Editing a nanobody against a DUF2007 protein

The target is a DUF2007 domain-containing protein from Rikenellaceae: MKVVQKFDNAISANICKGVLEENGVPAFVLGENLVWSTGAVNTDLVSIEVVVDDSLYDEAMRILGSEPSGQEIRQN

The starting nanobody, numbered sequentially along the chain, is: QVQLQESGGGLVQAGGSLRLSCAVSGITSSAFFSYWYRQAPGKQRELVAIIIRGVPPYYADSAKGRFTISRDNTKNTVYLQMDNLKPEDTAVYYCNAAWRGDQYWGQGTQVTVSS

Computed backbone of the complex, before any changes:
Amino acid sequence: MKVVQKFDNAISANICKGVLEENGVPAFVLGENLVWSTGAVNTDLVSIEVVVDDSLYDEAMRILGSEPSGQEIRQN
Amino acid sequence: QVQLQESGGGLVQAGGSLRLSCAVSGITSSAFFSYWYRQAPGKQRELVAIIIRGVPPYYADSAKGRFTISRDNTKNTVYLQMDNLKPEDTAVYYCNAAWRGDQYWGQGTQVTVSS
Repeated sequence: MKVVQKFDNAISANICKGVLEENGVPAFVLGENLVWSTGAVNTDLVSIEVVVDDSLYDEAMRILGSEPSGQEIRQN
Repeated sequence: QVQLQESGGGLVQAGGSLRLSCAVSGITSSAFFSYWYRQAPGKQRELVAIIIRGVPPYYADSAKGRFTISRDNTKNTVYLQMDNLKPEDTAVYYCNAAWRGDQYWGQGTQVTVSS
């Protein structure tokens, strides 16, 4: 498993997971339980990570960190 | 290097409006997570709104119906439009970006709402 993005809140992390899964990449949110107990954004003590299988890392990074391929009709 | 710079804060009377801006430099793509936090004196930091490409924006309950997050991809700038401001909205507002595995923070802009 490789980390594709770190967050300091569970909401953004789960949205990120949803984006990856909608694009066919299974993803998992790690560390969410530690943030749950505070109900607020934490800083250095809690890091919430979105992870994917190592073989899907490059595809996940393309989905999250780059412009779309430009062939998708719904972006026009 | 990635930098975020907030602007648009200030003093406003209750019921008024402000538009906060977060200028993002050093990111060569519009495909980043961005969000606004706020922190009032003596309180924990609170998530306000989230925007990402291709997903409807998220709003905290305290912001729904009054605040709108938006993005200008040509300027790589994220906005928070704040309408019908209340004294309890008084806080330092922070912009964040999450991109390529890392997180980036602005320095914050003060919003003060007087009654």

Every structure and binding outcome here is a computational prediction, not a measurement.

What is the predicted effect on binding of aspartate in place of the binder's Gln103?

Result: Negative, so the starting design remains the baseline. In CDR3, Gln103 rests against target Phe7, but the variant cannot be placed reliably on the target. A short, charged side chain may suit that aromatic neighbor poorly.

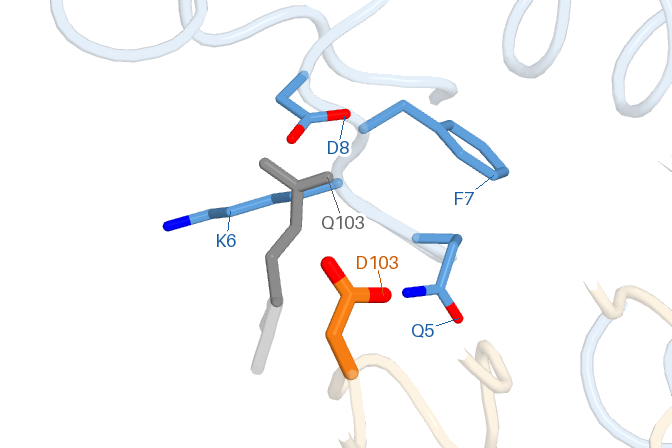
Aspartate in place of Gln103 near target Gln5, Lys6, Phe7 and Asp8, with the old side chain gray, the new one orange and target residues blue. Here and below, any dashes link polar atoms that lie close in one sampled model; the text goes by what most predictions agree on, which may be fewer bonds.

With leucine in place of Val55, is the nanobody predicted to bind more strongly or more weakly than the baseline?

Result: More strongly, and this becomes the baseline. Val55, in CDR2, only grazes target Val19. The longer leucine brushes Ile15 as well, probably covering more of this hydrophobic stretch of helix.

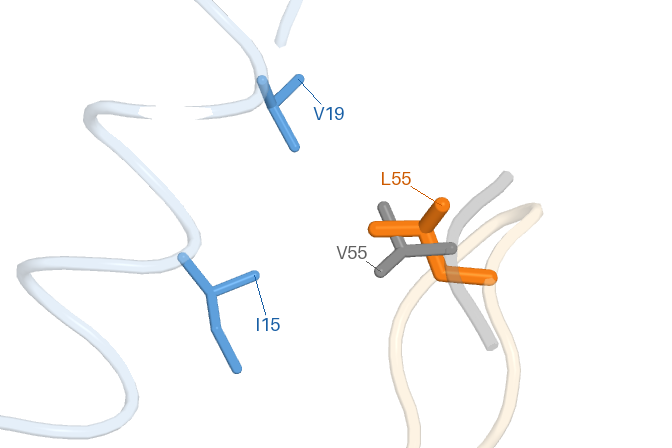
Leucine in place of Val55, with target Ile15 and Val19.

Is the variant with isoleucine in place of Gln103 expected to be a poorer binder than the baseline?

Result: No, an equivalent one, and the edit is not kept. Isoleucine holds on to target Phe7 and adds contact with Lys6 and Asp8, to no clear benefit. The position evidently accepts a nonpolar side chain more readily than aspartate.

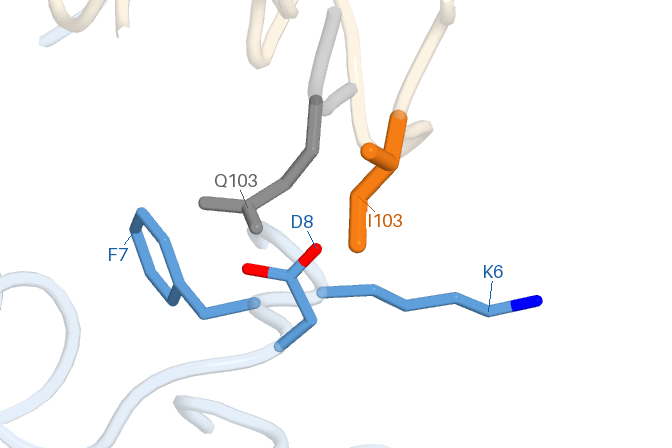
Isoleucine in place of Gln103, with target Lys6, Phe7 and Asp8.

How is binding predicted to respond to isoleucine in place of Phe32, tyrosine in place of Ala98 and leucine in place of Gln103?

Result: Very negatively, and all are discarded. In the baseline, Phe32 of CDR1 lies against target Val19 and Leu64, while CDR3's Ala98 meets target Gln5 and Gln103 meets target Phe7. The variant has no dependable binding arrangement. Tyrosine may overcrowd the space alanine fills, but no single edit can be blamed.

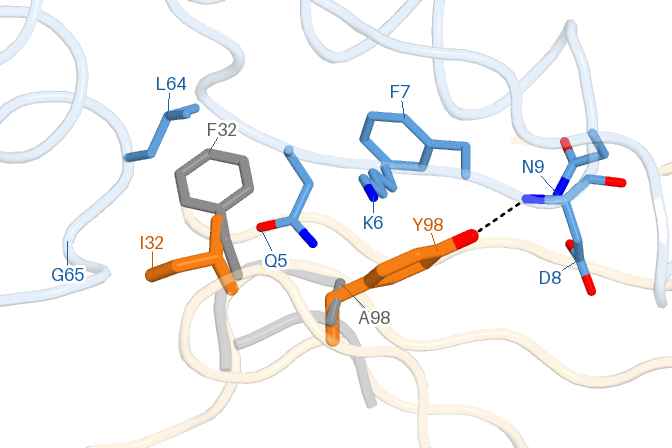
Tyrosine in place of Ala98 and isoleucine in place of Phe32, with target Gln5 to Asn9, Leu64 and Gly65.

Does glycine in place of Arg100 make a stronger or a weaker binder in the model?

Result: Neither, and the baseline stands. This CDR3 arginine hydrogen-bonds to the backbone of target Ser66, whereas glycine only skims target Gln5, Met61 and Ser66. The bond appears dispensable.

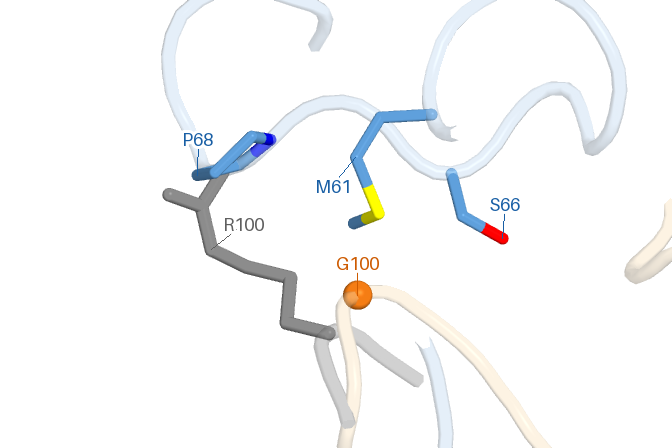
Glycine in place of Arg100, with target Met61, Ser66 and Pro68.

Is tyrosine in place of Phe33 predicted to give a poorer binder?

Result: Yes, and phenylalanine stays. Phe33, in CDR1, nestles among target Phe7, Ser12, Ile15 and Cys16. With tyrosine, the model finds no convincing complex. This largely nonpolar site may lack room or a partner for the added hydroxyl.

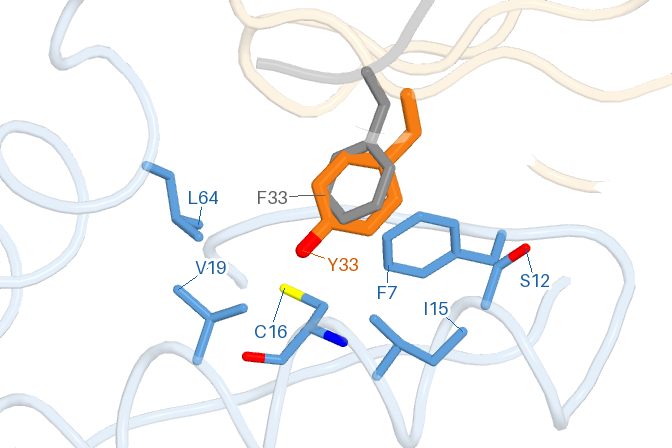
Tyrosine in place of Phe33, with target Phe7, Ser12, Ile15, Cys16, Val19 and Leu64.

What is the computed effect on binding of glutamate in place of Asp102?

Result: Neutral, so the edit is left behind. Both residues use their backbone to hydrogen-bond to target Gln5, which likely explains why lengthening this CDR3 side chain matters little.

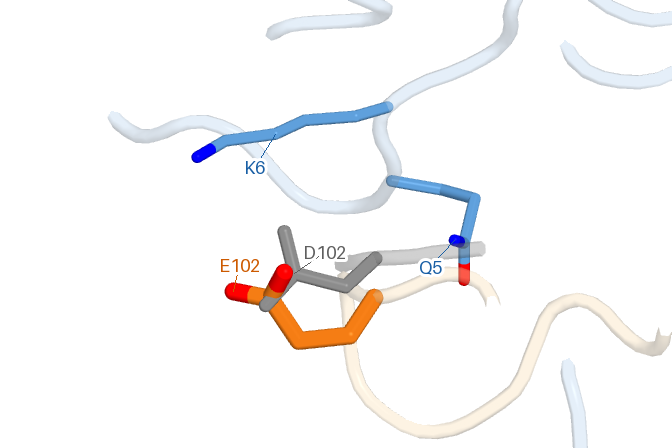
Glutamate in place of Asp102, with target Gln5 and Lys6.

Which better describes the variant with histidine in place of Phe33: a stronger predicted binder than the baseline, or a weaker one?

Result: A weaker one, and it is dropped. Histidine keeps no consistent contact with the target, and the nanobody shifts. Binder Leu47 and Ile50 pick up target Ile11 and Ser12 respectively, but Phe32 loses its packing and Tyr35 its hydrogen bond to target Ser12. Together with the tyrosine result, this suggests the site prefers a wholly nonpolar ring.

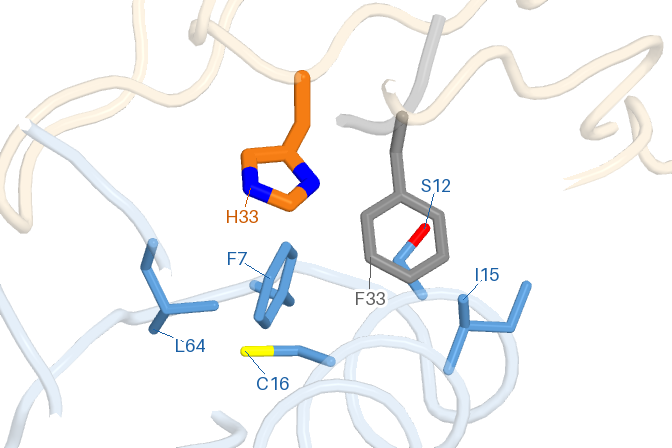
Histidine in place of Phe33, with target Phe7, Ser12, Ile15, Cys16 and Leu64.

Does proline in place of Ile52 leave the nanobody a poorer binder in the prediction?

Result: No, a comparable one, and the baseline is unchanged. Proline preserves this CDR2 position's contact with target Ile15, though the nanobody repositions. Binder Phe32 leaves target Val19 and Leu64, and Phe33 leaves target Ser12. Meanwhile binder Ser30 and Tyr35 gain hydrogen bonds to target Glu67 and Asp8 respectively. Gains and losses seem to cancel.

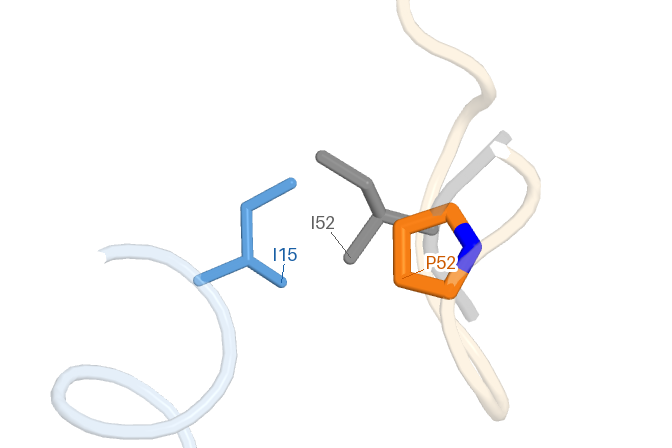
Proline in place of Ile52, with target Ile15.

What effect on binding is expected from tyrosine in place of Phe33, leucine in place of Tyr35 and lysine in place of Arg100?

Result: A strongly negative one, and none is retained. No trustworthy complex emerges. Besides altering the Phe33 ring, the edits remove the side chains that hydrogen-bond to target Ser12 (Tyr35, in CDR1) and Ser66 (Arg100). Tyrosine at 33 is unfavorable alone and probably contributes, but the others' shares are unknown.

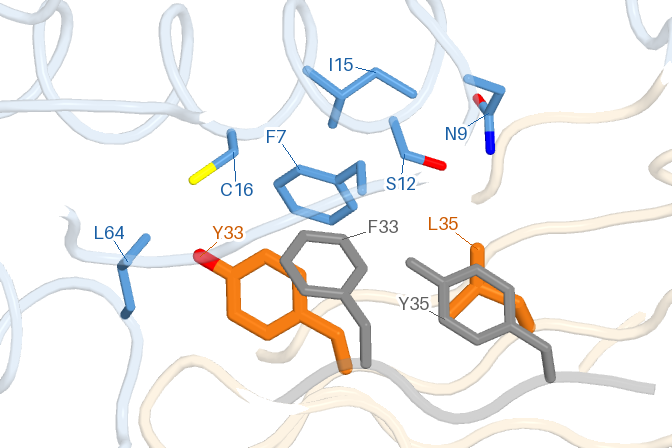
Tyrosine in place of Phe33 and leucine in place of Tyr35, with target Phe7, Asn9, Ser12, Ile15, Cys16 and Leu64.

Is modelled binding stronger or weaker with tyrosine in place of Arg53?

Result: Weaker, so arginine remains. Arg53, in CDR2, lightly touches target Leu64 and Gly65, while tyrosine finds no lasting partner. The nanobody moves much as it does with histidine at 33, losing the Phe32 packing and the Tyr35 hydrogen bond. Arginine's faint contacts do not by themselves explain the decline.

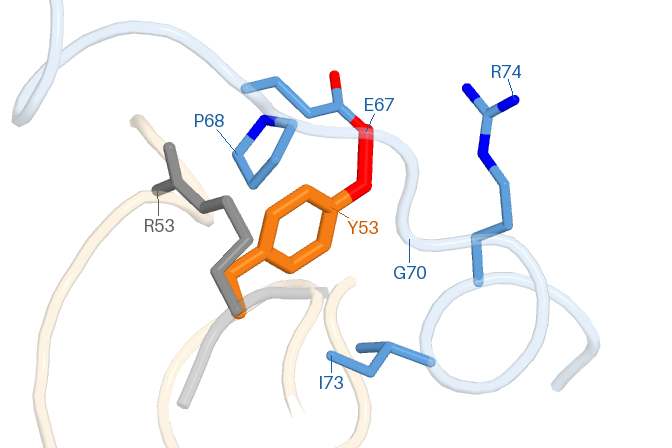
Tyrosine in place of Arg53, with the old binder laid onto the new pose, near target Glu67, Pro68, Gly70, Ile73 and Arg74.

Is the variant with serine in place of Arg100 computed to be a poorer binder?

Result: No, it is about equal, and is not adopted. Serine gives up the hydrogen bond to target Ser66 and makes only glancing contact with target Gln5 and Met61. Like glycine, it suggests this baseline does not need a long, positive side chain here.

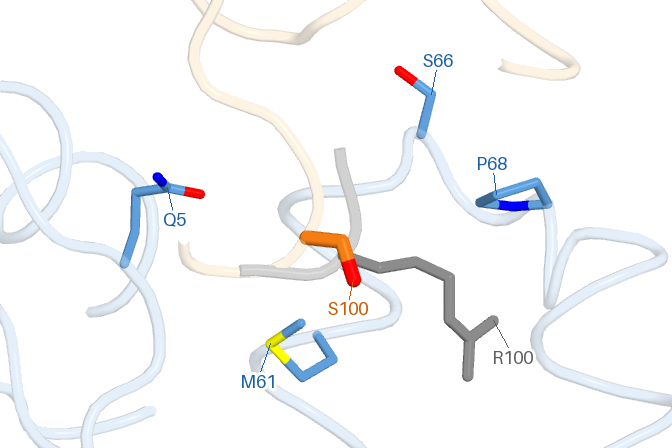
Serine in place of Arg100, with target Gln5, Met61, Ser66 and Pro68.

What does glutamate in place of Asn96 do to predicted binding?

Result: The effect is positive, and glutamate joins Leu55 in the baseline. Asn96, in CDR3, has no regular target contact, while glutamate reaches close to target Asp8. Two negative charges would ordinarily repel, so the contacts leave the gain unexplained.

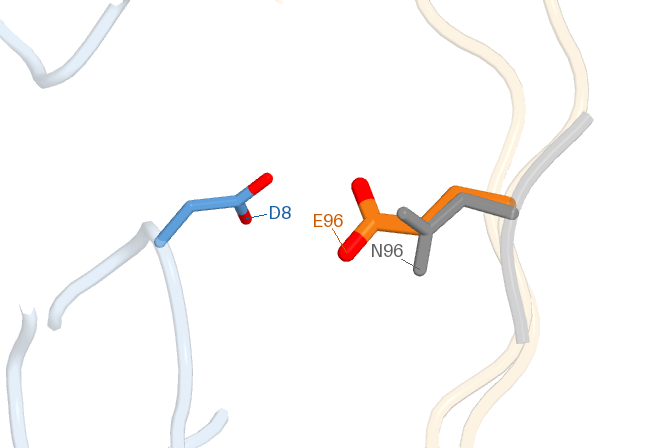
Glutamate in place of Asn96, with target Asp8.

With valine in place of Tyr35, tyrosine in place of Ile52 and valine in place of Leu55, is the predicted binder stronger or weaker?

Result: Stronger, and all three edits enter the baseline, returning position 55 to its original residue. Val35 loses the hydrogen bond to target Ser12 and just brushes that residue and Asn9. Position 52 trades target Ile15 for packing against Val19 and a hydrogen bond to the backbone of Leu64, a pairing that suits tyrosine's ring and hydroxyl. Val55 now sits against target Ile15.

The nanobody also shifts: its Leu47 meets target Asn9 and Ile11, its Ala31 meets target Gly65, and its Phe32 leaves target Val19 and Leu64. The credit belongs to the combination.

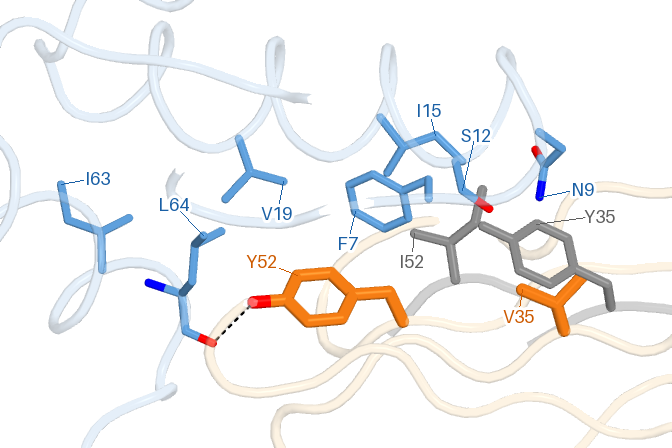
Tyrosine in place of Ile52 and valine in place of Tyr35, with target Phe7, Asn9, Ser12, Ile15, Val19, Ile63 and Leu64.

Does the model make the variant with phenylalanine in place of Ile50 a poorer binder?

Result: Yes, far poorer, and isoleucine stays. Ile50, in CDR2, fits against target Ile11, Ser12 and Ile15, and phenylalanine loses Ile11. Binder Phe33 also lets go of target Ile15, and binder Gly101 swaps its backbone hydrogen bond from target Lys6 to Val4. The ring may be too bulky here, disturbing the rest of the interface.

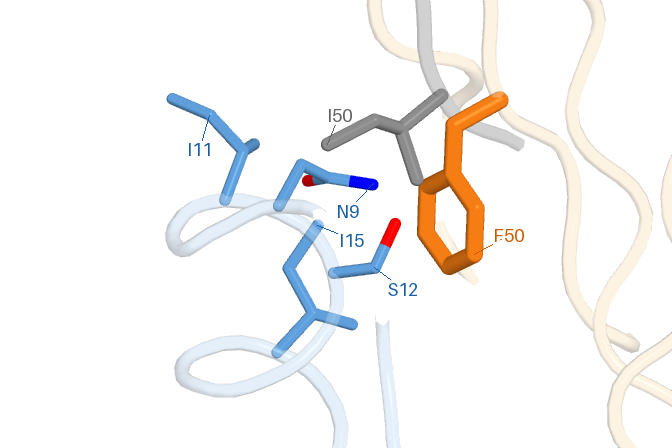
Phenylalanine in place of Ile50, with target Asn9, Ile11, Ser12 and Ile15.

What is the expected effect on binding of leucine in place of Gly54, aspartate in place of Glu96 and tyrosine in place of Arg100?

Result: Sharply negative, so the baseline holds. In CDR2, Leu54 reaches target Val19, where glycine has no stable contact. Asp96 stays near the like charge of target Asp8 but loses glutamate's packing against it. Tyr100 spreads over target Met61, Ser66, Glu67 and Pro68, giving up the hydrogen bond to Ser66.

The nanobody shifts, breaking hydrogen bonds from its Gly101 to target Lys6 and its Trp105 to target Asp8. These losses may outweigh the new packing, though the edits cannot be judged separately.

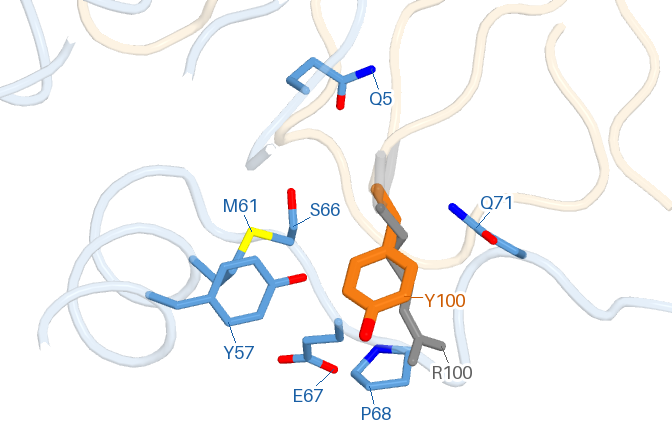
Tyrosine in place of Arg100, with target Gln5, Tyr57, Met61, Ser66, Glu67, Pro68 and Gln71.

Would asparagine in place of Gly54 give stronger or weaker predicted binding?

Result: Neither, and glycine is kept. Asparagine gains contact with target Pro68, and binder Arg53 engages target Ser66 and Pro68. Binder Arg100 loses its packing on those same residues, and Gly101 its bond to target Lys6. Contacts seem to be redistributed without net benefit.

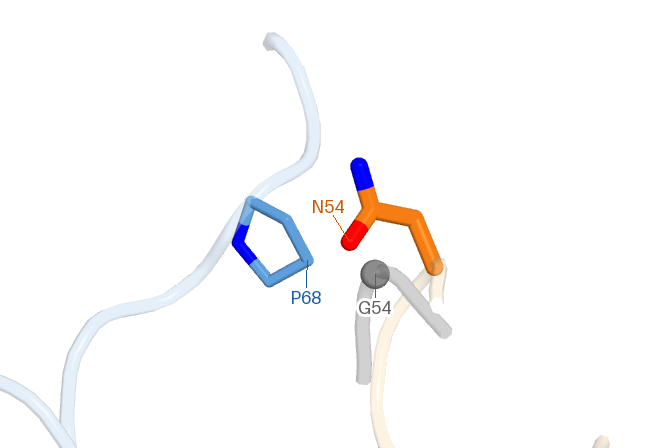
Asparagine in place of Gly54, with target Pro68.

The best design overall has valine in place of Tyr35, tyrosine in place of Ile52 and glutamate in place of Asn96. It is predicted to bind far better than the start, with a confidently modelled interface.

Its sequence is: QVQLQESGGGLVQAGGSLRLSCAVSGITSSAFFSVWYRQAPGKQRELVAIIYRGVPPYYADSAKGRFTISRDNTKNTVYLQMDNLKPEDTAVYYCEAAWRGDQYWGQGTQVTVSS

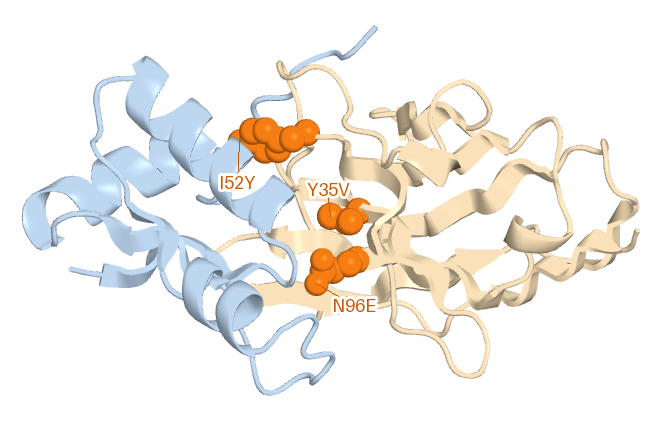
The final complex, with the target pale blue, the binder pale orange and side chains that differ from the start as orange spheres.

The predictions favor well-fitted nonpolar side chains against the target helix bearing Ile11, Ile15, Cys16 and Val19. On the binder, that means phenylalanine at 33, which also meets target Phe7, and isoleucine at 50, supported by Leu47, Val55 and Tyr58. Tyrosine at 52 links target Val19 to the backbone of Leu64 and is favored in combination with valines at 35 and 55.

Along the target's strand, the favored design uses the backbone of binder residues 99 to 102 to hydrogen-bond to target Gln5 and Lys6, which may explain the side-chain freedom seen at 100 and 102. Binder Gln103 and Trp105 hydrogen-bond to target Asp8, and glutamate is preferred to asparagine at 96 despite that nearby charge.

The predictions disfavor tyrosine or histidine at 33, phenylalanine at 50, tyrosine at 53 and aspartate at 103. Added contacts alone do not reliably improve modelled binding, especially when they displace existing ones.